Nanobody mutants against a DUF5655 domain-containing protein

The target, a DUF5655 domain-containing protein from Micrococcaceae: MVSVDAQQLFPGALMEIYDVLSARMSGLGSDIVEEFSRTQVSYGAARKFTWLTPISKSKALLTMDMWEEHHGSFVRDIIRFRHDKYTHQVEVRTAADIESVAALGWFEDSAAWGRKQR

The starting nanobody (VHH): EVQLVESGGGVVQPGGSLRLSCAASGFTFSIYFMYWYRQAAGIERELIATILPSGLIFYVDSVKGRFTISRDNSENTMYLQMNSLRAEDTGLYYCTALGVRRLGGGRTYKNYWGQGTLVTVSS

Predicted starting complex, target first:
């Protein structure tokens, strides 16, 4: 069991990215659980569905499991696990990148996958 | 007590302009995440623009190039300049403010909403 806080994992420029994501995740419902590990923060309901991972001092990787494939020029990778799980990876350089994803409704889509609600 | 008061809404013809203001009090304005949302009849509220303490700005695609968000920290006021208005921009426009508090290693988010100002775009 590792207890890491947001300041340790997302220092400096990464803190605003984390703050916006965390606020968006908390707004999805009281069933959403935030968990820190040594390398990332995760969000889950019935299962984990969204992660934020620092990859440099100024960049993070946003990972979202969803029922369907969603495309955008900002999407770095989509990994298909058969027909019921599409893992989307988005490189995030600023909090505005989080807001872009939020505006598409993708956090709600990821939470639906995490809740096993198709 | 925290207050967010929107103003500047009104009736305008297509192609016209409006400038919305959000006067804030009761919190440290410069460190809050500030947002504009709008709500058309029968539709859920839609985020349209964000300005963060760092100065970062985000717009949804439907308003890019037409709307400009700004803030004046000395006046505790956020603005939305709306140009080239269209019928689909009609709705109730809300100012929101989001603050983060750290309590015992945890984080608590406080989200405040104004009452809204009505924008009607019609001929």
């Amino acid at each position: 069991m590792v207890s890491v806080d947001a300041q340790q994992l997302f220092p400096g420029a990464l803190m605003e990215i984390y703050d916006v994501l965390s606020a968006r995740m908390s707004g999805l419902g009281s069933d959403i659980v935030e968990e820190f590990s040594r390398t990332q923060v995760s969000y889950g309901a019935a299962r984990k569905f969204t992660w934020l991972t620092p990859i440099s001092k100024s960049k993070a990787l946003l990972t979202m499991d969803m029922w369907e494939e969603h495309h955008g020029s900002f999407v770095r990778d989509i990994i298909r696990f058969r027909h019921d799980k599409y893992t989307h990876q988005v490189e995030v350089r600023t909090a505005a990148d989080i807001e872009s994803v939020a505006a598409l409704g993708w956090f709600e889509d990821s939470a639906a996958w995490g809740r096993k609600q198709r | 007590e925290v207050q967010l008061v929107e103003s500047g809404g009104g009736v305008v013809q297509p192609g016209g302009s409006l400038r919305l203001s959000c006067a804030a009090s009761g919190f440290t304005f410069s460190i809050y995440f500030m947002y504009w949302y709008r709500q058309a009849a029968g539709i859920e509220r839609e985020l349209i623009a964000t300005i963060l303490p760092s100065g970062l700005i985000f717009y949804v695609d439907s308003v890019k190039g037409r709307f400009t968000i700004s803030r004046d920290n000395s006046e505790n006021t956020m603005y939305l300049q709306m140009n080239s208005l269209r019928a689909e921009d009609t709705g109730l426009y809300y100012c929101t403010a989001l603050g983060v508090r750290r309590l015992g290693g945890g984080r608590t988010y406080k989200n405040y909403w104004g009452q809204g100002t009505l924008v009607t775009v019609s001929s």

The site was mostly helical, spanning target residues Met15 to Arg24 and Thr94 to Ala103. It mixed the acidic Glu16, Asp19 and Glu99 with small nonpolar residues, and all three of the binder's CDR loops reached it. Numbering is sequential along each chain and follows no antibody scheme.

Nothing here was measured; every structure and effect was predicted. Each mutant was made from the current lead, initially the starting nanobody, and its edits were kept only if it ranked higher.

On a quick pass, L52R was predicted to hurt binding badly. Binder Leu52, in CDR2, had rested against target Glu16 and Ala95, and the mutant had no reliable pose. Arginine can pair with glutamate, but its long, charged side chain may not have fitted here.

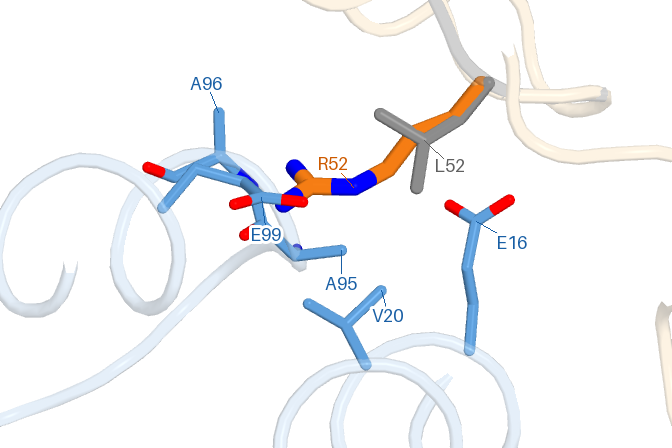
L52R overlaid on the earlier pose, with the old side chain gray, the new one orange, and target residues including Glu16 and Ala95 blue. These views use one predicted model apiece and draw its polar contacts as dashes; some don't hold up in repeat predictions, and the text doesn't count them.

The F58N/R107L mutant showed much poorer predicted binding and could not be placed with confidence. Binder Phe58 had covered target Glu99, Ser100 and Ala103, while binder Arg107 had met target Tyr18 and formed a salt bridge with Asp19. A ring and a charge went together, so neither could be singled out.

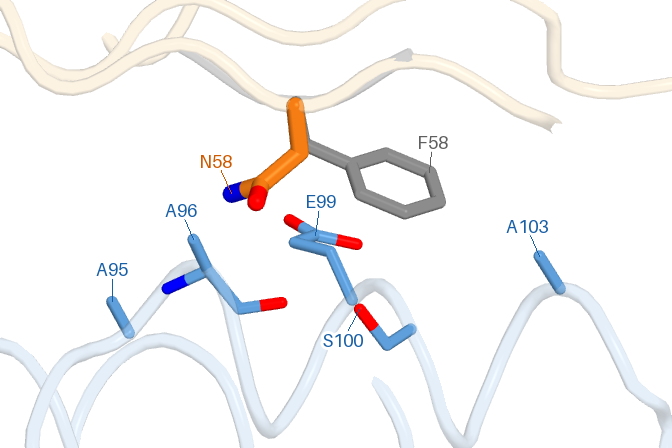
F58N overlaid on the earlier pose, near target Glu99, Ser100 and Ala103.

According to the structural model, L52S sharply decreased binding. Serine removed most of the nonpolar side chain that had touched target Glu16 and Ala95. With no dependable pose, the contacts could not explain the loss.

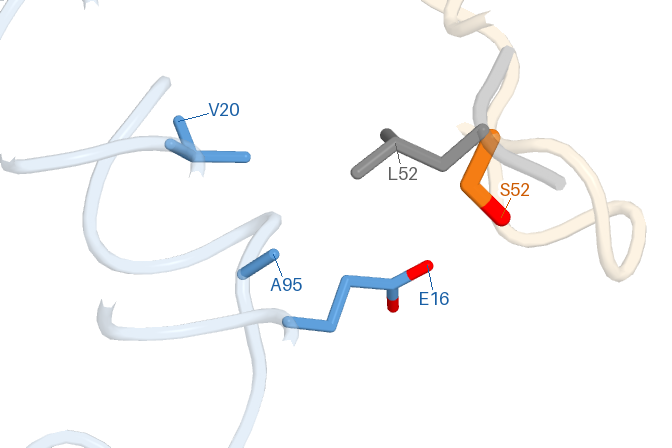
L52S overlaid on the earlier pose, near target Glu16, Val20 and Ala95.

F33Y amounted to a downgrade in predicted binding. Binder Phe33, in CDR1, had lain across target Asp19 and Val20. Tyrosine adds only a hydroxyl, which may have lacked room or a partner, though the mutant's placement was too uncertain to tell.

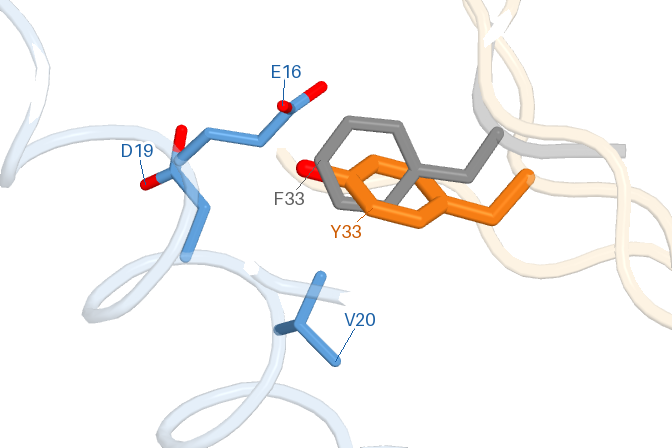
F33Y beside target Glu16, Asp19 and Val20.

In the model, F33K/L56H seemed to hurt binding severely. It put a flexible charge where the binder's ring had met target Asp19 and Val20, and histidine where leucine had touched target Thr94. No convincing complex emerged, and this mutant alone could not separate the edits.

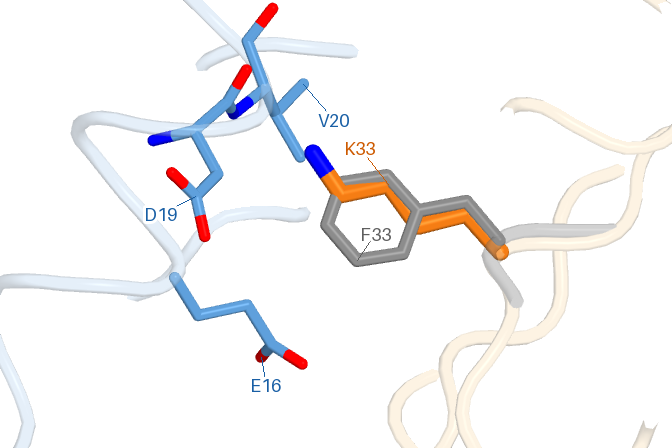
F33K overlaid on the earlier pose, near target Glu16, Asp19 and Val20.

The Y35P mutant showed far poorer computed binding, with no settled pose. Binder Tyr35 had made a hydrogen bond to target Glu99. Proline cannot donate that bond, and it may also have distorted the backbone at the end of CDR1.

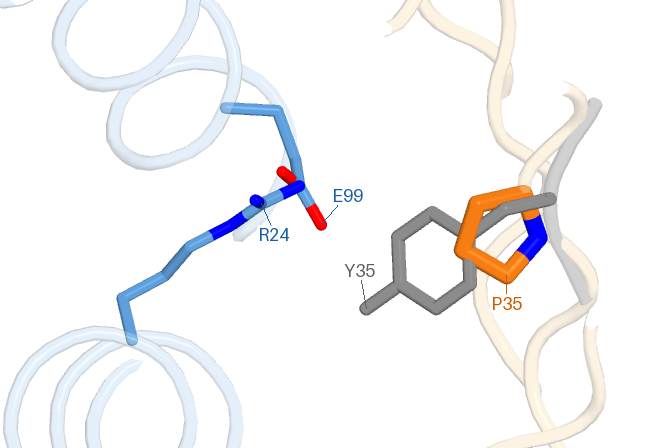
Y35P overlaid on the earlier pose, near target Arg24 and Glu99.

According to the model, L56H/K110E increased binding, and it became the current lead. Binder His56 touched target Thr94 as leucine had, while binder position 110 made no lasting contact before or after. Binder Phe33, Tyr35 and Phe58 gained packing against target Glu16, Glu99 and Ala96, respectively. That suggested a snugger fit, for which neither edit alone could be credited.

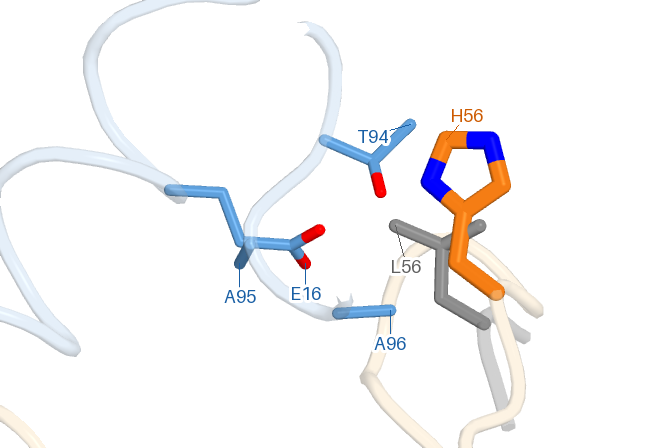
L56H beside target Glu16, Thr94, Ala95 and Ala96.

F58S was a large downgrade in predicted binding. The binder's ring had spanned target Ala96, Glu99, Ser100 and Ala103, and without it the pose was uncertain. Small residues on a helix leave a shallow surface that a ring can cover, and serine was probably too short to do so.

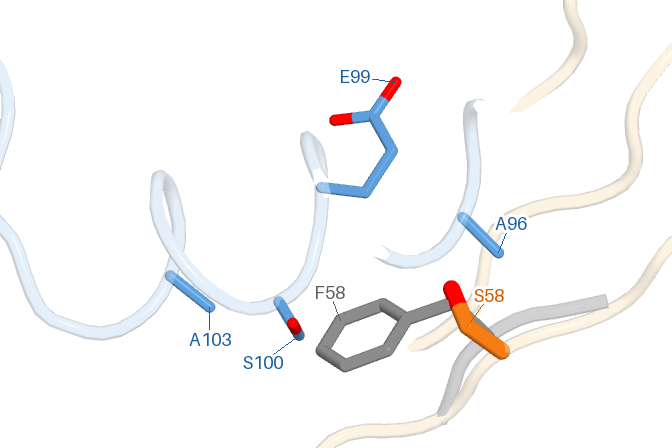
F58S overlaid on the earlier pose, near target Ala96, Glu99, Ser100 and Ala103.

N111Y seemed to help modelled binding and joined the current lead. Binder Asn111 had made no steady contact, whereas tyrosine just grazed target Ala23 and Arg24. At target Asp19, binder Tyr109 gained packing and a hydrogen bond, while binder Arg102 lost a salt bridge. The benefit may have come from longer reach or from CDR3 settling differently.

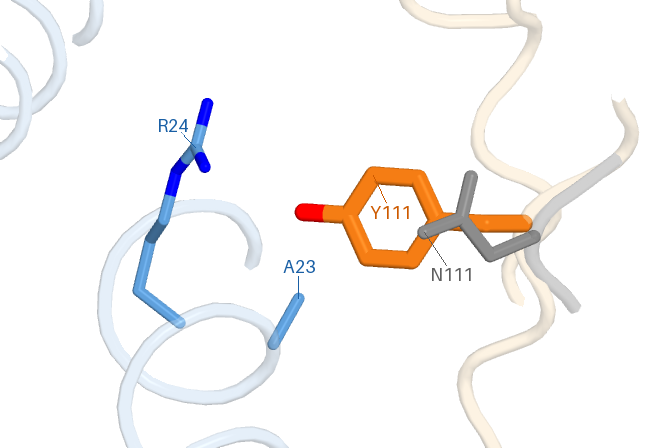
N111Y beside target Ala23 and Arg24.

The R107L mutant showed much poorer predicted binding and no trustworthy pose. Binder Arg107 had lain against target Tyr18 and paired with Asp19. Shorter, uncharged leucine probably suited this aromatic and acidic patch poorly, though whether reach or charge mattered more was unclear.

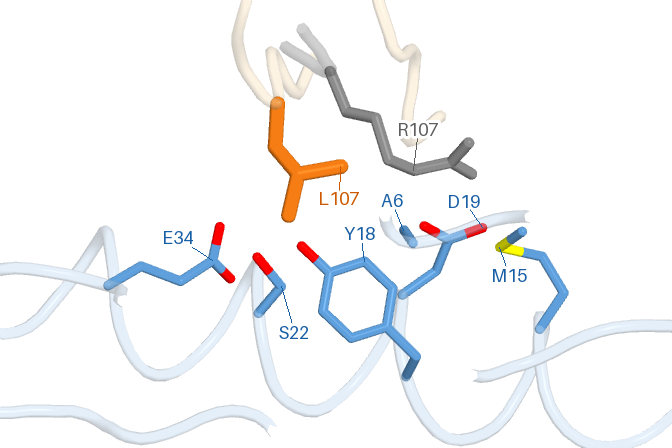
R107L overlaid on the earlier pose, near target Met15, Tyr18 and Asp19.

The model indicated that S54R greatly decreased binding. Binder Ser54 had hydrogen-bonded to target Glu16 through both backbone and side chain. Arginine kept the backbone bond, touched target Ala13 and Glu16, and bonded to the backbone of target Gly12. These additions apparently could not replace one well-placed hydroxyl.

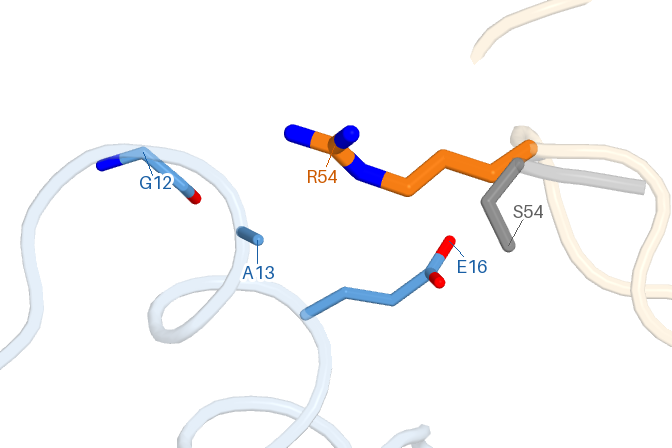
S54R beside target Gly12, Ala13 and Glu16.

L52S, made on the current lead, was a large upgrade in predicted binding and was carried forward. Leucine had touched target Glu16, Ala95 and Ala96; serine let go of the alanines, stayed against Glu16 and hydrogen-bonded to it. Binder Pro53 now met Glu16 too, and binder Arg102 touched target Met15 and regained its bridge to Asp19. In exchange, binder Tyr37 lost its hydrogen bond to target Arg24, and binder Arg107 and Tyr109 lost their polar links to Asp19.

A small hydrogen-bond donor plausibly let CDR2 close around the target's glutamate. Yet the same edit had fared very badly in the starting nanobody, so its value evidently depended on some part of L56H/K110E/N111Y, in a way the contacts did not explain.

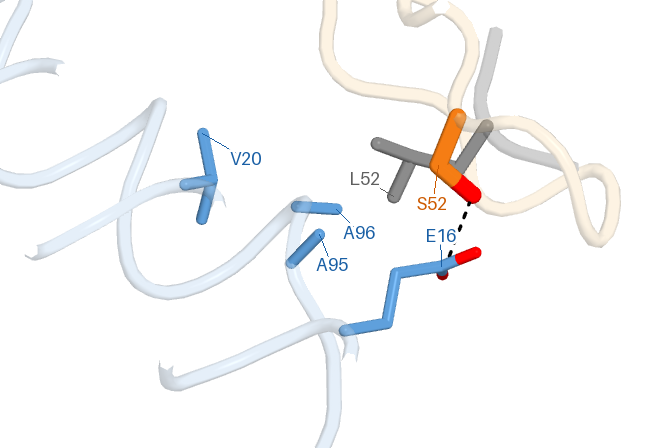
L52S beside target Glu16, Val20, Ala95 and Ala96.

H56Y appeared to hurt computed binding. Both histidine and the larger tyrosine rested on Thr94, in a target loop, so the contacts offered no explanation.

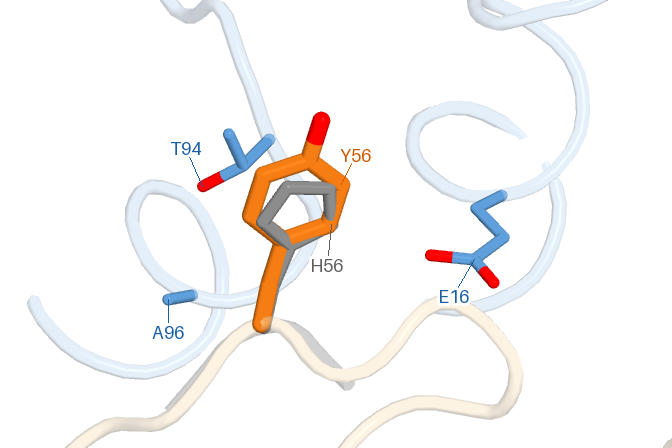
H56Y beside target Glu16, Thr94 and Ala96.

The T50D/S54N mutant showed far poorer predicted binding and could not be positioned reliably. Binder Thr50 had touched target Glu99, which might repel an aspartate. Asparagine might also have disturbed the hydrogen bonds from binder Ser54 to target Glu16. Either edit, or both, could have been responsible.

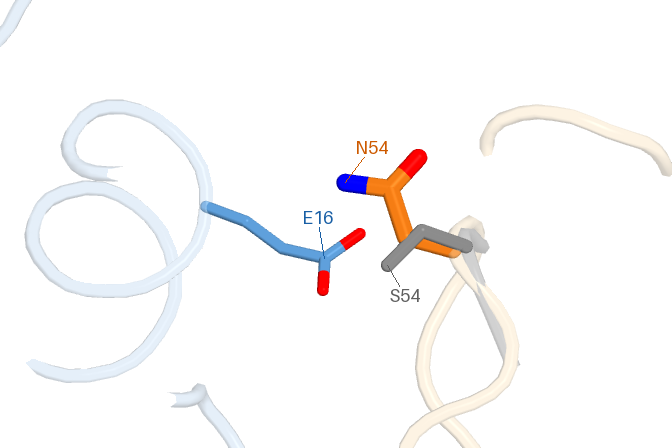
S54N overlaid on the earlier pose, near target Glu16.

According to the model, S52M/L98W decreased binding. Binder Met52 reached target Ala95 and Ala96 but lacked serine's hydrogen bond to Glu16. Binder Trp98 kept leucine's contact with target Ala23 and added Asp19 and Val20. Binder Arg107 regained its salt bridge, but Phe33, Pro53 and Arg102 lost packing against target Asp19, Glu16 and Met15, respectively. The added bulk may have displaced useful neighbors.

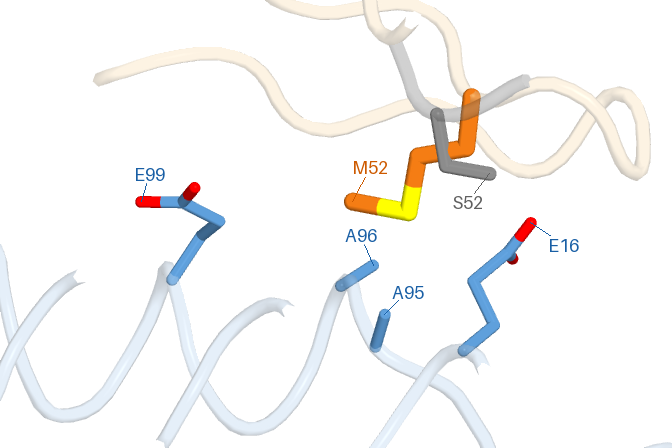
S52M beside target Glu16, Ala95, Ala96 and Glu99.

S52L/F58Y came out as a steep downgrade in predicted binding. Leucine recovered target Ala95 but gave up the hydrogen bond to Glu16, and binder Tyr58 missed target Ala96. Binder Pro53, Val100 and Arg102 also lost packing. Restored polar links from binder Arg107 and Tyr109 to target Asp19 apparently did not compensate.

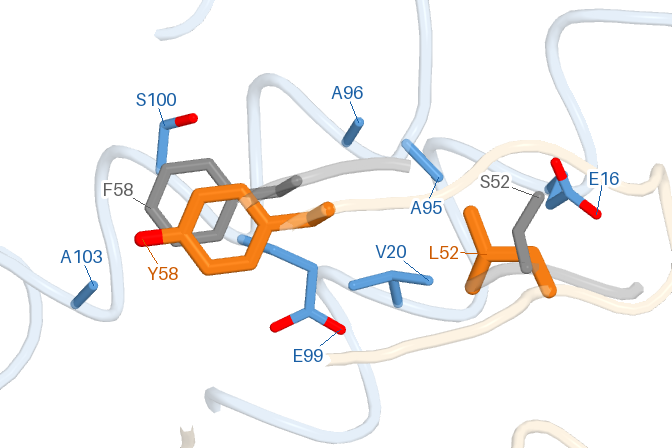
S52L/F58Y beside target Glu16, Ala95, Ala96, Glu99, Ser100 and Ala103.

F33V seemed to hurt modelled binding greatly, leaving the pose unresolved. Binder Phe33 had stretched across target Glu16, Asp19 and Val20. Valine is also nonpolar, so the result suggested that the ring's size and flat shape mattered.

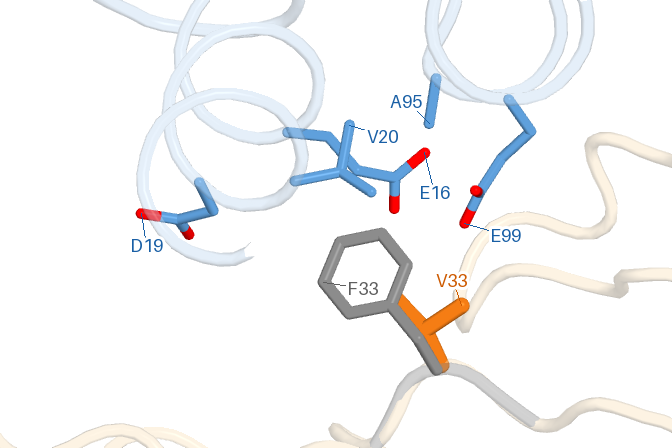
F33V overlaid on the earlier pose, near target Glu16, Asp19 and Val20.

The F58Y mutant showed poorer predicted binding. The ring still covered target Ala96, Glu99, Ser100 and Ala103, but CDR3 contacts shifted. Binder Arg102 lost target Met15 and its bridge to Asp19, binder Arg107 regained its own bridge, and binder Tyr109 traded packing on target Ser26 for Asp19. The hydroxyl may have nudged the whole binder. The loss was milder than with S52L/F58Y, implying that restoring leucine had carried its own cost.

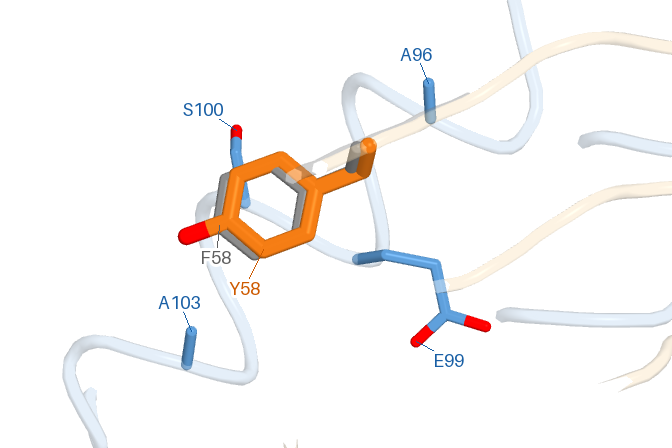
F58Y beside target Ala96, Glu99, Ser100 and Ala103.

The best design overall carried L52S/L56H/K110E/N111Y. It had a confidently modelled interface and was predicted to bind far better than the start.

Its sequence: EVQLVESGGGVVQPGGSLRLSCAASGFTFSIYFMYWYRQAAGIERELIATISPSGHIFYVDSVKGRFTISRDNSENTMYLQMNSLRAEDTGLYYCTALGVRRLGGGRTYEYYWGQGTLVTVSS

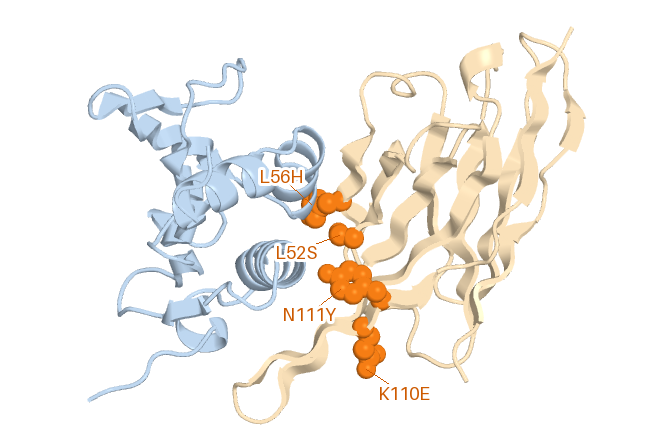
The final complex, with the target pale blue, the binder pale orange, and the side chains that differ from the start as orange spheres.

For this target, the predictions favored small hydrogen-bond donors around Glu16, supplied by binder Ser52 and Ser54 with Pro53 packed alongside, although Ser52 helped only once the other retained edits were present. They favored phenylalanine at binder position 33, over target Glu16, Asp19 and Val20, and at 58, along the helix from Ala96 to Ala103. Even tyrosine fared worse at both. Target Glu99 was met by a hydrogen bond from binder Tyr35 and packing from the neutral Thr50.

In CDR3, the favored design set two long, positive side chains on the target: Arg102 against Met15 and Asp19, and Arg107 against Tyr18. Binder Tyr109 and Tyr111 hydrogen-bonded to target Ser22 and the Ala23 backbone, respectively. Binder His56 and Glu110 were favored as a pair. The predictions argued against shrinking either phenylalanine, bulky residues at binder position 52 in the final background, arginine at 54, tyrosine at 56, proline at 35 and leucine at 107. Above all, they favored keeping well-fitted rings and short polar side chains over simply touching more of the target.